# A minibinder interface with a Chloroflexota thioesterase family protein

The starting design was a helical minibinder of 94 residues that rested three helices and its terminal loop against the target, a thioesterase family protein from Chloroflexota. All structures and binding outcomes here were predicted by computer, and none was measured.

Target sequence: MNSKVFPKSFFEIDNSNPSVFHPTPQSKGPWDPTTLHGRVISGLAAYEVERFHIPESDKENLQLARLTVDMFRPAPMSALTVRNEVVRSGRRIKVVEVKIEANVPNRGQVEIARSSAVILRRSKNPPGDIWTPPEWEINPPSEDLPYPSENDPQSNSIWHSVSPEVSTKENFLPLKRLWIRETHNLVSGVMPSQLVKVAQVADFANPGANSGTNGLNYINADACLYLHRDPVGMWIGTDSFYHGADSGVSVGTITLYDKEGRFGTSNVCALGQER

Starting binder: SDRVIEVVKLVNEIAQKPDKEKKDKVKELLKEVAKDKKALDALVFYIYLIAAMFGAKDLEKVRKKVKKLIDKIVKSDDINLVYGLGIYPGSFAN

Here is the predicted structure of the unmutated complex.
């Protein structure tokens, strides 16, 4: 299951310039049909960090522990140029900056997003016990759950989700817990890595934590992902445990789970927006 | 509304562990839901809440898609179509 590429993808890498990514129609966002989904921007940042700074030969020793993505303006449905720079390089910690540029009408090439990544070298946990809050008692979907056939209209979904909670019209509750699996490659012909997958899911902190009885009326300005390990399996669980809002500014937070338990968090700040 | 709760529970259960008898039960419950306007409205609303998290803005568009999916599930030999009620939400969001 996890070893197979998907038939559809969010980007194609330019034939001549490996820093240039051409979006497909599948990367369209929910806010404006001429702009990209924030999740593919977060995924692209993770992909850039991973391909240059988490080599296969050292992958087992390195943890992408933090990936922040600042979204300066809506990303147009046009080619994106992605660059990275080492900000700090030490024996056990590396900090990388990623810049994403696009040609914006009437402005030329502008930076539409920026990411900061912290890569830590794995070792052993110190001895002793540290209190942690109670975990969600998880029961993830099957790893063998089939994908819809290509003839099924459901095959066009850009992710799959399963809600473990039951709500009805008479007993309406906001959906605070979901299991999410990917259905698209980030890059055509390349199986998405576990880091790309969780970076895409990190953007879900906004709909997960900031949705209410009238749907999602906040648009996030960032996504801040923190990981103490990589996810395992195809399903990533999101537990939305915090929403706060005052005067049109909100903060939303999710805890990330996989079939082995809790493995990180994502946070967003967002602006109130009538739709 | 009891039938809608049972449908949602069964879909969650078969997502965790595939089971042909439970898939068949979902199909039979959907035949009953399709005949009961109140039950259908409740199921549509449940699906709309999920789809709205993914950007859906039009309840009536979601209603049309849900009705179309139920009709397809009832008429088809492909029992895996029942998963579309809760696992493949992007198609409801537009």
């Amino acid at each position: 299951m996890n070893s197979k590429v998907f038939p559809k993808s969010f980007f194609e890498i330019d034939n001549s310039n490996p820093s240039v990514f051409h979006p497909t129609p599948q990367s369209k966002g929910p806010w404006d049909p001429t702009t990209l989904h924030g999740r593919v921007i977060s995924g692209l940042a993770a992909y850039e960090v991973e391909r240059f700074h988490i080599p296969e030969s050292d992958k087992e020793n390195l943890q992408l522990a933090r990936l922040t993505v600042d979204m300066f303006r809506p990303a147009p449905m046009s080619a994106l140029t992605v660059r990275n720079e080492v900000v700090r390089s030490g024996r056990r910690i590396k900090v990388v900056e990623v810049k994403i540029e696009a040609n914006v009408p009437n402005r030329g090439q502008v930076e539409i997003a920026r990411s900061s990544a912290v890569i830590l070298r794995r070792s052993k946990n110190p001895p002793g016990d540290i209190w942690t809050p109670p975990e969600w008692e998880i029961n993830p979907p099957s790893e063998d759950l089939p994908y819809p056939s290509e003839n099924d209209p459901q095959s066009n979904s850009i992710w799959h989700s399963v809600s473990p909670e039951v709500s009805t019209k008479e007993n309406f509750l906001p959906l605070k817990r979901l299991w999410i699996r990917e259905t698209h490659n980030l890059v055509s012909g390349v199986m998405p890595s576990q880091l790309v997958k969780v970076a895409q899911v990190a953007d879900f902190a906004n709909p997960g934590a900031n949705s209410g009885t009238n749907g999602l009326n906040y648009i996030n300005a960032d996504a801040c992902l923190y990981l103490h390990r990589d996810p395992v399996g195809m399903w990533i669980g999101t537990d939305s445990f915090y929403h706060g809002a005052d005067s049109g500014v909100s903060v939303g937070t999710i805890t990330l789970y996989d079939k082995e338990g809790r493995f990180g968090t994502s946070n967003v700040c967002a602006l109130g927006q009538e739709r | 509304s009891d039938r809608v709760i049972e449908v949602v529970k069964l879909v969650n259960e078969i997502a965790q562990k595939p089971d042909k008898e439970k898939k068949d039960k979902v199909k039979e419950l959907l035949k009953e839901v399709a005949k009961d306007k109140k039950a259908l409205d409740a199921l549509v609303f449940y699906i709309y809440l999920i789809a709205a998290m993914f950007g859906a803005k039009d309840l009536e568009k979601v209603r049309k898609k849900v009705k179309k999916l139920i009709d397809k599930i009832v008429k088809s030999d492909d029992i895996n179509l029942v998963y579309g009620l809760g696992i493949y939400p992007g198609s409801f969001a537009n």

Binder helix 1 lay along target N139, S142, V162, S163 and V166. Helix 3 set L49, I50, M53 and F54 against a hydrophobic patch formed by target W159, F172, L175, L178 and F204. In helix 5, I87 made a backbone hydrogen bond with target S161, and the following loop reached target Q154, S157 and H160. Each trial applied swaps to the best binder so far, called the baseline.

## Helix 1, helix 5 and the terminal loop

Trial 1 made the swaps I79P/G90D. I79, in helix 5, had no lasting target contact, while the backbone of loop residue G90 hydrogen-bonded to target S157. The predicted outcome was an improvement in binding, and both swaps entered the baseline. P79 also lacked a steady contact, but D90 packed against target S157 and W159 and hydrogen-bonded to S157 and the I158 backbone. A carboxylate can accept hydrogen bonds that glycine cannot, which may explain the gain, although neither swap was tested alone.

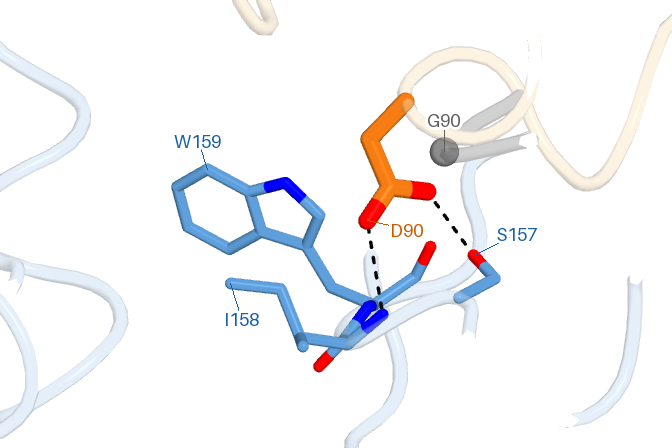
G90D beside target S157, I158 and W159, with the old residue in gray, the new one in orange and target residues in blue. Each close-up shows one of several predicted models, with close polar atoms joined by dashes; the description keeps to bonds found in a majority of the models.

Trial 2 introduced K9W in helix 1, where the lysine lay against target V166. The swap greatly weakened predicted binding and was dropped. W9 still touched V166; elsewhere, binder Q16 regained a hydrogen bond to target N139, and binder F54 lost contact with target L178. These small shifts did not readily explain so large a decline.

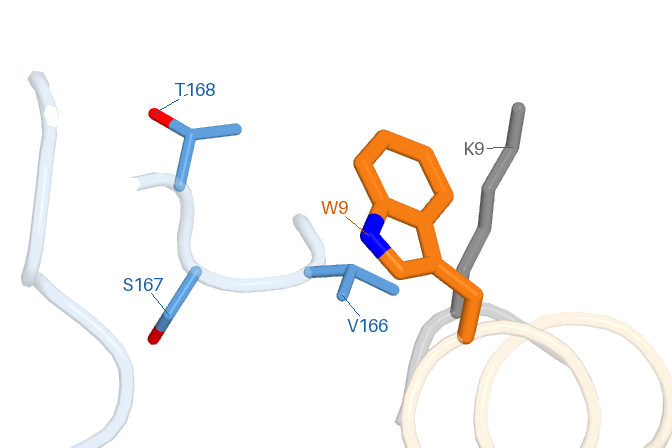
K9W near target V166, S167 and T168.

Trial 3 tested I87P/D90S. I87 touched target L145 and H160 and bonded to S161, while D90 engaged target S157 through W159. With these swaps, the complex was predicted to be less stable, and the baseline stood. P87 retained a modelled backbone bond to S161 and touched L145 and V162, while S90 bonded to the I158 and W159 backbones but let go of S157. Either proline's constraint on the helix or the missing carboxylate could have been responsible.

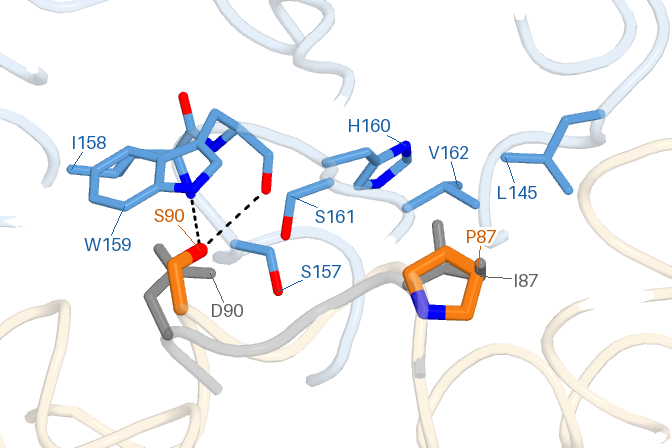
I87P/D90S with target L145 and the stretch from S157 to V162.

Trial 4 combined N80I/I87D in helix 5, where N80 rested on target P146 and I87 on target L145 and H160. The pair gave a far worse predicted binder and was discarded. No reliable binding pose emerged, so new contacts could not be assigned. Placing a charge against nonpolar L145 was a plausible cost, but its effect could not be separated from that of N80I.

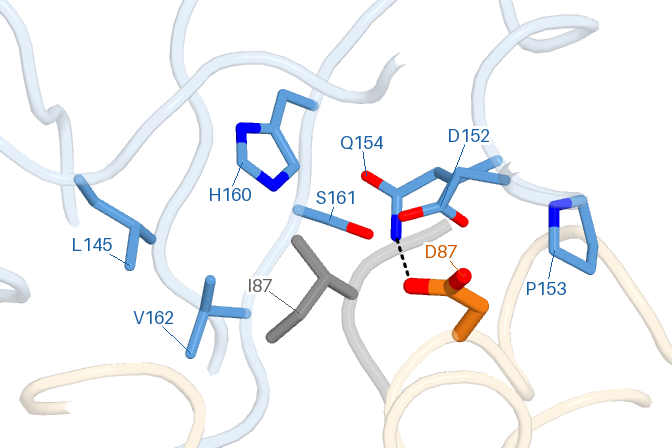
I87D with nearby target residues, including L145, H160, S161 and V162.

## Helix 3 and the end of helix 5

Trial 5 made the swaps A42K/F45R/K57T. A42 and F45, in helix 3, had no persistent target contact in this baseline, and loop residue K57 only grazed target P30 and W31. The computed outcome was a large improvement in binding, and all three were carried forward. None of the new residues held a steady contact. Binder G84 gained a backbone hydrogen bond to target Q154, while binder I50 and I87 lost some packing. Removing a lysine that had started near target R275 may have eased charge repulsion, but the contacts left the size of the gain unexplained.

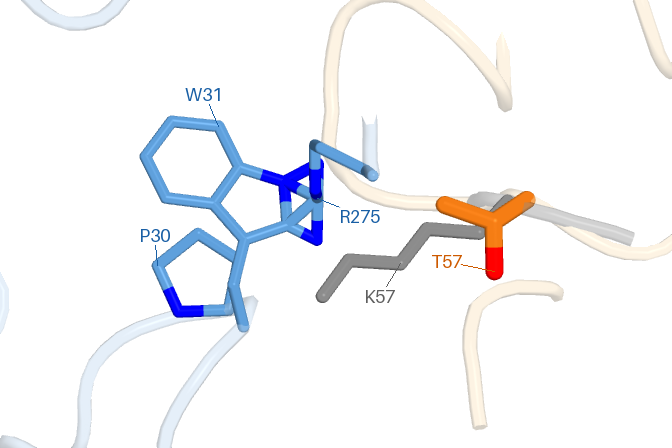
K57T near target P30, W31 and R275.

Trial 6 introduced P18L/Y46N/I87T. Loop residue P18 sat against target S142, Y46 in helix 3 brushed target S167, and I87 bonded to target S161 and touched V162. Together the swaps sharply weakened predicted binding and were not kept. The binder could not be placed with confidence. Threonine's polarity, a looser loop or the lost aromatic ring might each have contributed.

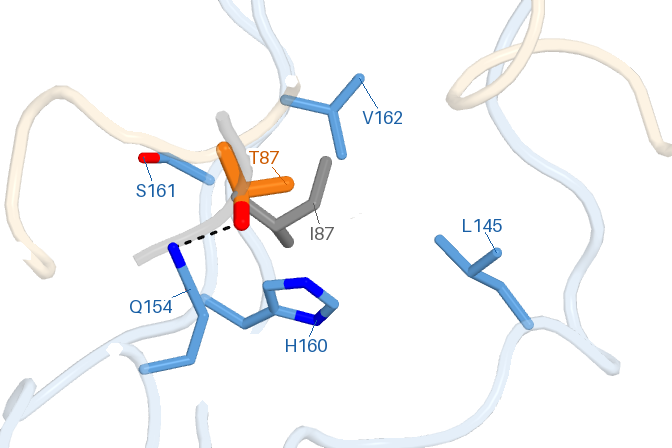
I87T with target L145, Q154, H160, S161 and V162.

Trial 7 tested Y88S in the terminal loop, where the tyrosine packed against target P148, Q154 and H160. With serine there, the modelled complex was less stable, so Y88 stayed. S88 reached only Q154, and other contacts shifted, including loss of the salt bridge from binder K72 to target D152. Serine was probably too small to span the surface that the ring had covered.

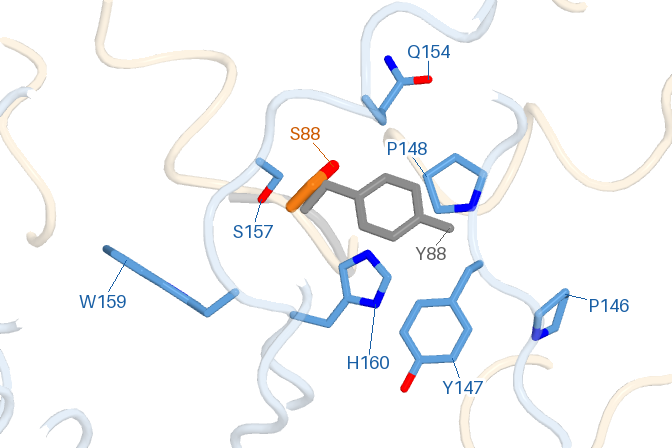
Y88S among target residues including P148, Q154 and H160.

Trial 8 made the single swap I87F, replacing a residue that touched target V162 and bonded to the S161 backbone. The result was essentially no change in predicted binding, and I87 was retained. F87 preserved both contacts and added target L145. The site apparently had room for a larger hydrophobic side chain without rewarding it.

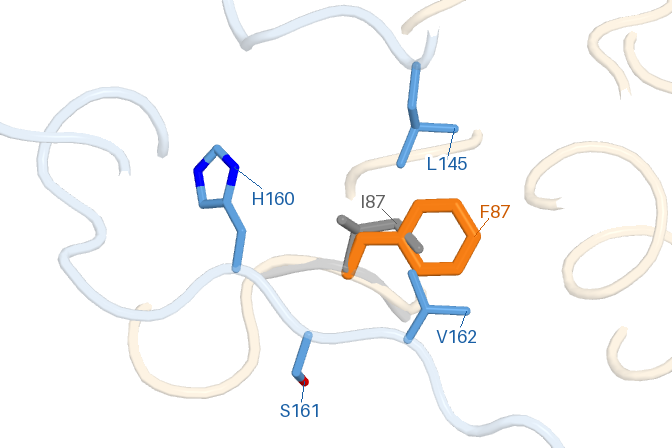
I87F beside target L145, H160, S161 and V162.

Trial 9 combined L49K/Y88H. L49, in helix 3, lay against target F172, and Y88 covered target P148, Q154 and H160. The predicted outcome was a steep decline in binding, leaving the baseline unchanged. K49 exchanged its packing for hydrogen bonds to the backbone of target K169 and E170, while H88 only skimmed Q154. The new polar bonds seemingly could not make up for the packing lost across the two sites.

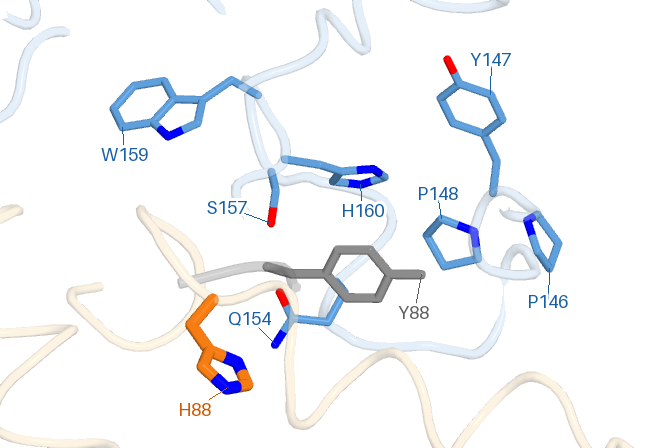
Y88H among target residues including P148, Q154 and H160.

Trial 10 introduced G86L in helix 5, where the glycine made only glancing contact with target S161. The swap improved predicted binding and joined the baseline. L86 itself still scarcely reached S161, but binder I50 and I87 recovered their packing against target L175 and L145, respectively. Leucine favors a helix more than glycine does, so it may have helped by steadying the binder behind its contact residues.

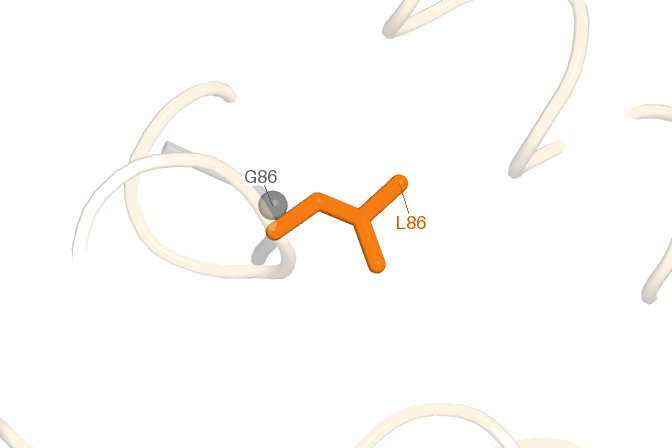
G86L in the binder, with no target residue close enough to be drawn.

## The hydrophobic patch and surrounding contacts

Trial 11 tested F54I/G55L/D90T. F54, in helix 3, packed against target W159, L178 and F204, the adjoining loop residue G55 grazed target R275, and D90 bonded to target S157, I158 and W159. With these swaps, the complex was expected to be far less stable, and none was adopted. I54 reached only W159, L55 lightly touched target P30 and R275, and T90 kept bonds to S157 and I158 but lost W159. Poorer coverage of the hydrophobic patch and a looser grip by the terminal loop were both plausible causes.

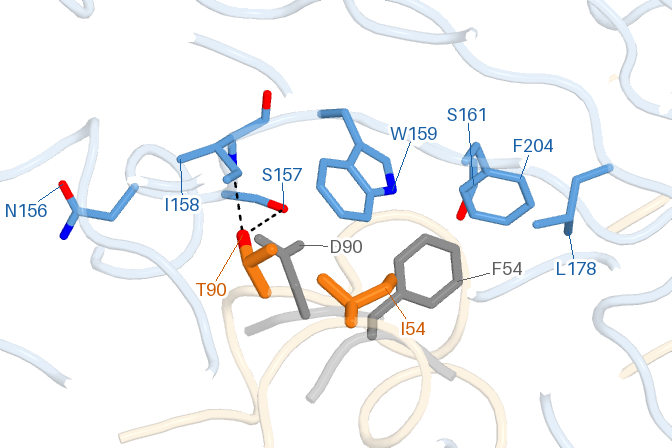
F54I/D90T with target residues including S157, I158, W159, L178 and F204.

Trial 12 paired P18I/M53I. P18 rested on target S142, and M53, in helix 3, on target F204. The prediction was a much worse binder, and the pair was set aside. I18 touched target S142 and L145, while I53 met target L175, P207 and S211 instead of F204. Branched isoleucine may have lacked methionine's reach, although losing the proline could also have mattered.

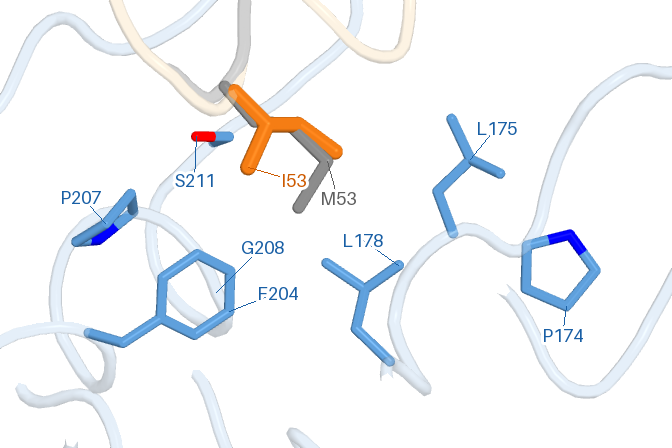
M53I among target residues including L175, F204, P207 and S211.

Trial 13 made the swaps V8S/M53F. V8, in helix 1, packed against target V166, and M53 against target F204. The modelled outcome was a large decline in binding, and the baseline was retained. S8 still touched V166, whereas F53 lay on target L175 and P207 rather than F204, and its binder neighbors I50 and F54 each lost packing. A rigid ring may have fitted poorly where flexible methionine had sat, but the polar swap at position 8 could have shared the blame.

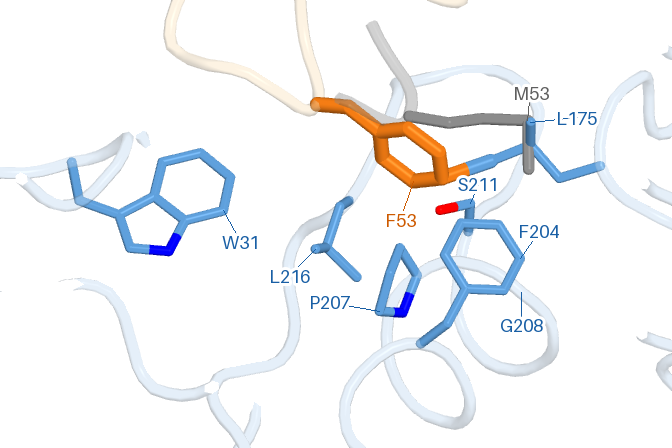
M53F among target residues including L175, F204 and P207.

Trial 14 introduced Q16L/K72Y. Q16, in helix 1, hydrogen-bonded to the backbone of target N139, and K72, in helix 4, formed a salt bridge with target D152. The swaps had little effect on predicted binding and were not carried forward. L16 packed against N139 and Y72 against target P153, so new packing may have roughly offset the lost polar bonds.

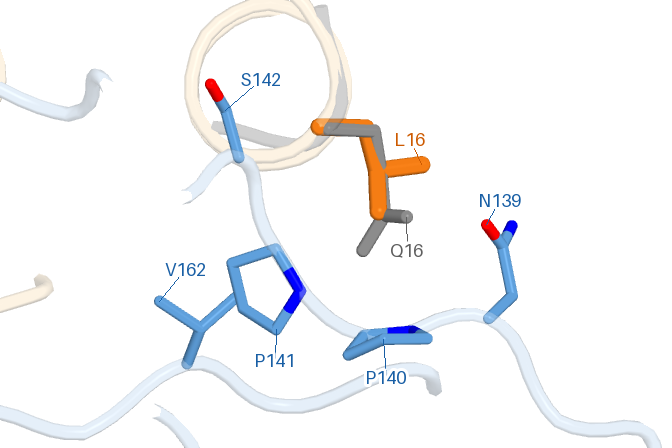
Q16L near target N139, P140, P141, S142 and V162.

Trial 15 tested D19N/I87V. Loop residue D19 had no regular target contact, while I87 touched target L145 and V162 and bonded to S161. With both swaps, the complex was predicted to be about as stable as before, and the baseline stood. N19 formed no lasting contact, and V87 kept the backbone bond while packing against target H160 and V162. A smaller hydrophobic residue thus appeared adequate there.

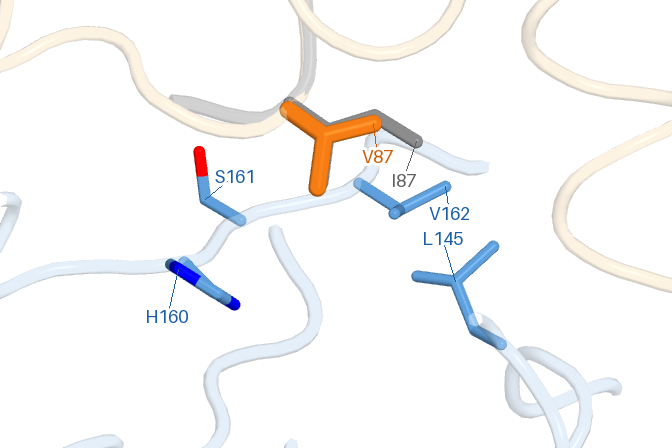
I87V beside target L145, H160, S161 and V162.

## The interface as a whole

The best design overall was the baseline established in trial 10, carrying A42K/F45R/K57T/I79P/G86L/G90D. It was predicted to bind far better than the starting design, and its interface was modelled with confidence.

Final binder: SDRVIEVVKLVNEIAQKPDKEKKDKVKELLKEVAKDKKALDKLVRYIYLIAAMFGATDLEKVRKKVKKLIDKIVKSDDPNLVYGLLIYPDSFAN

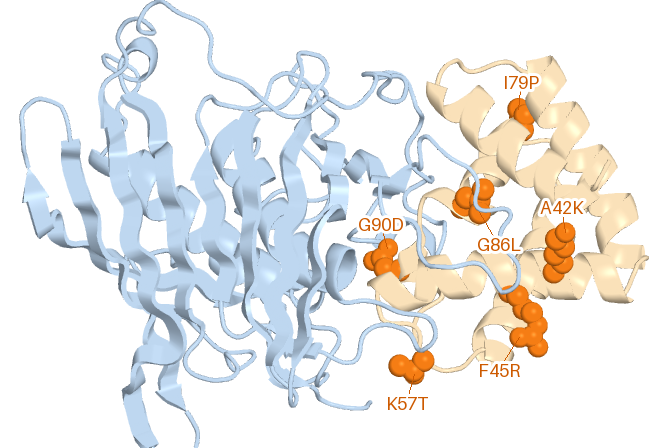
The final complex, with the target in pale blue, the binder in pale orange and side chains that differ from the start as orange spheres.

The predictions favored a hydrophobic face on binder helix 3, with L49 on target F172, I50 on L175, flexible M53 on F204, and aromatic F54 across W159, L178 and F204. Designs with a charge at binder position 49, a branched or aromatic residue at 53, or a smaller residue at 54 fared much worse, although each carried other swaps too.

In helix 5 and the terminal loop, the predictions favored leucine over glycine at 86, a large aromatic side chain at 88, and a hydrophobic residue at 87 with its backbone bonded to target S161. Isoleucine, phenylalanine and valine served about equally at 87, whereas combinations placing proline, aspartate or threonine there were disfavored. Evidence from combined swaps also supported aspartate at binder position 90, bonding to target S157 through W159, and more tentatively suggested avoiding a positive charge near target R275.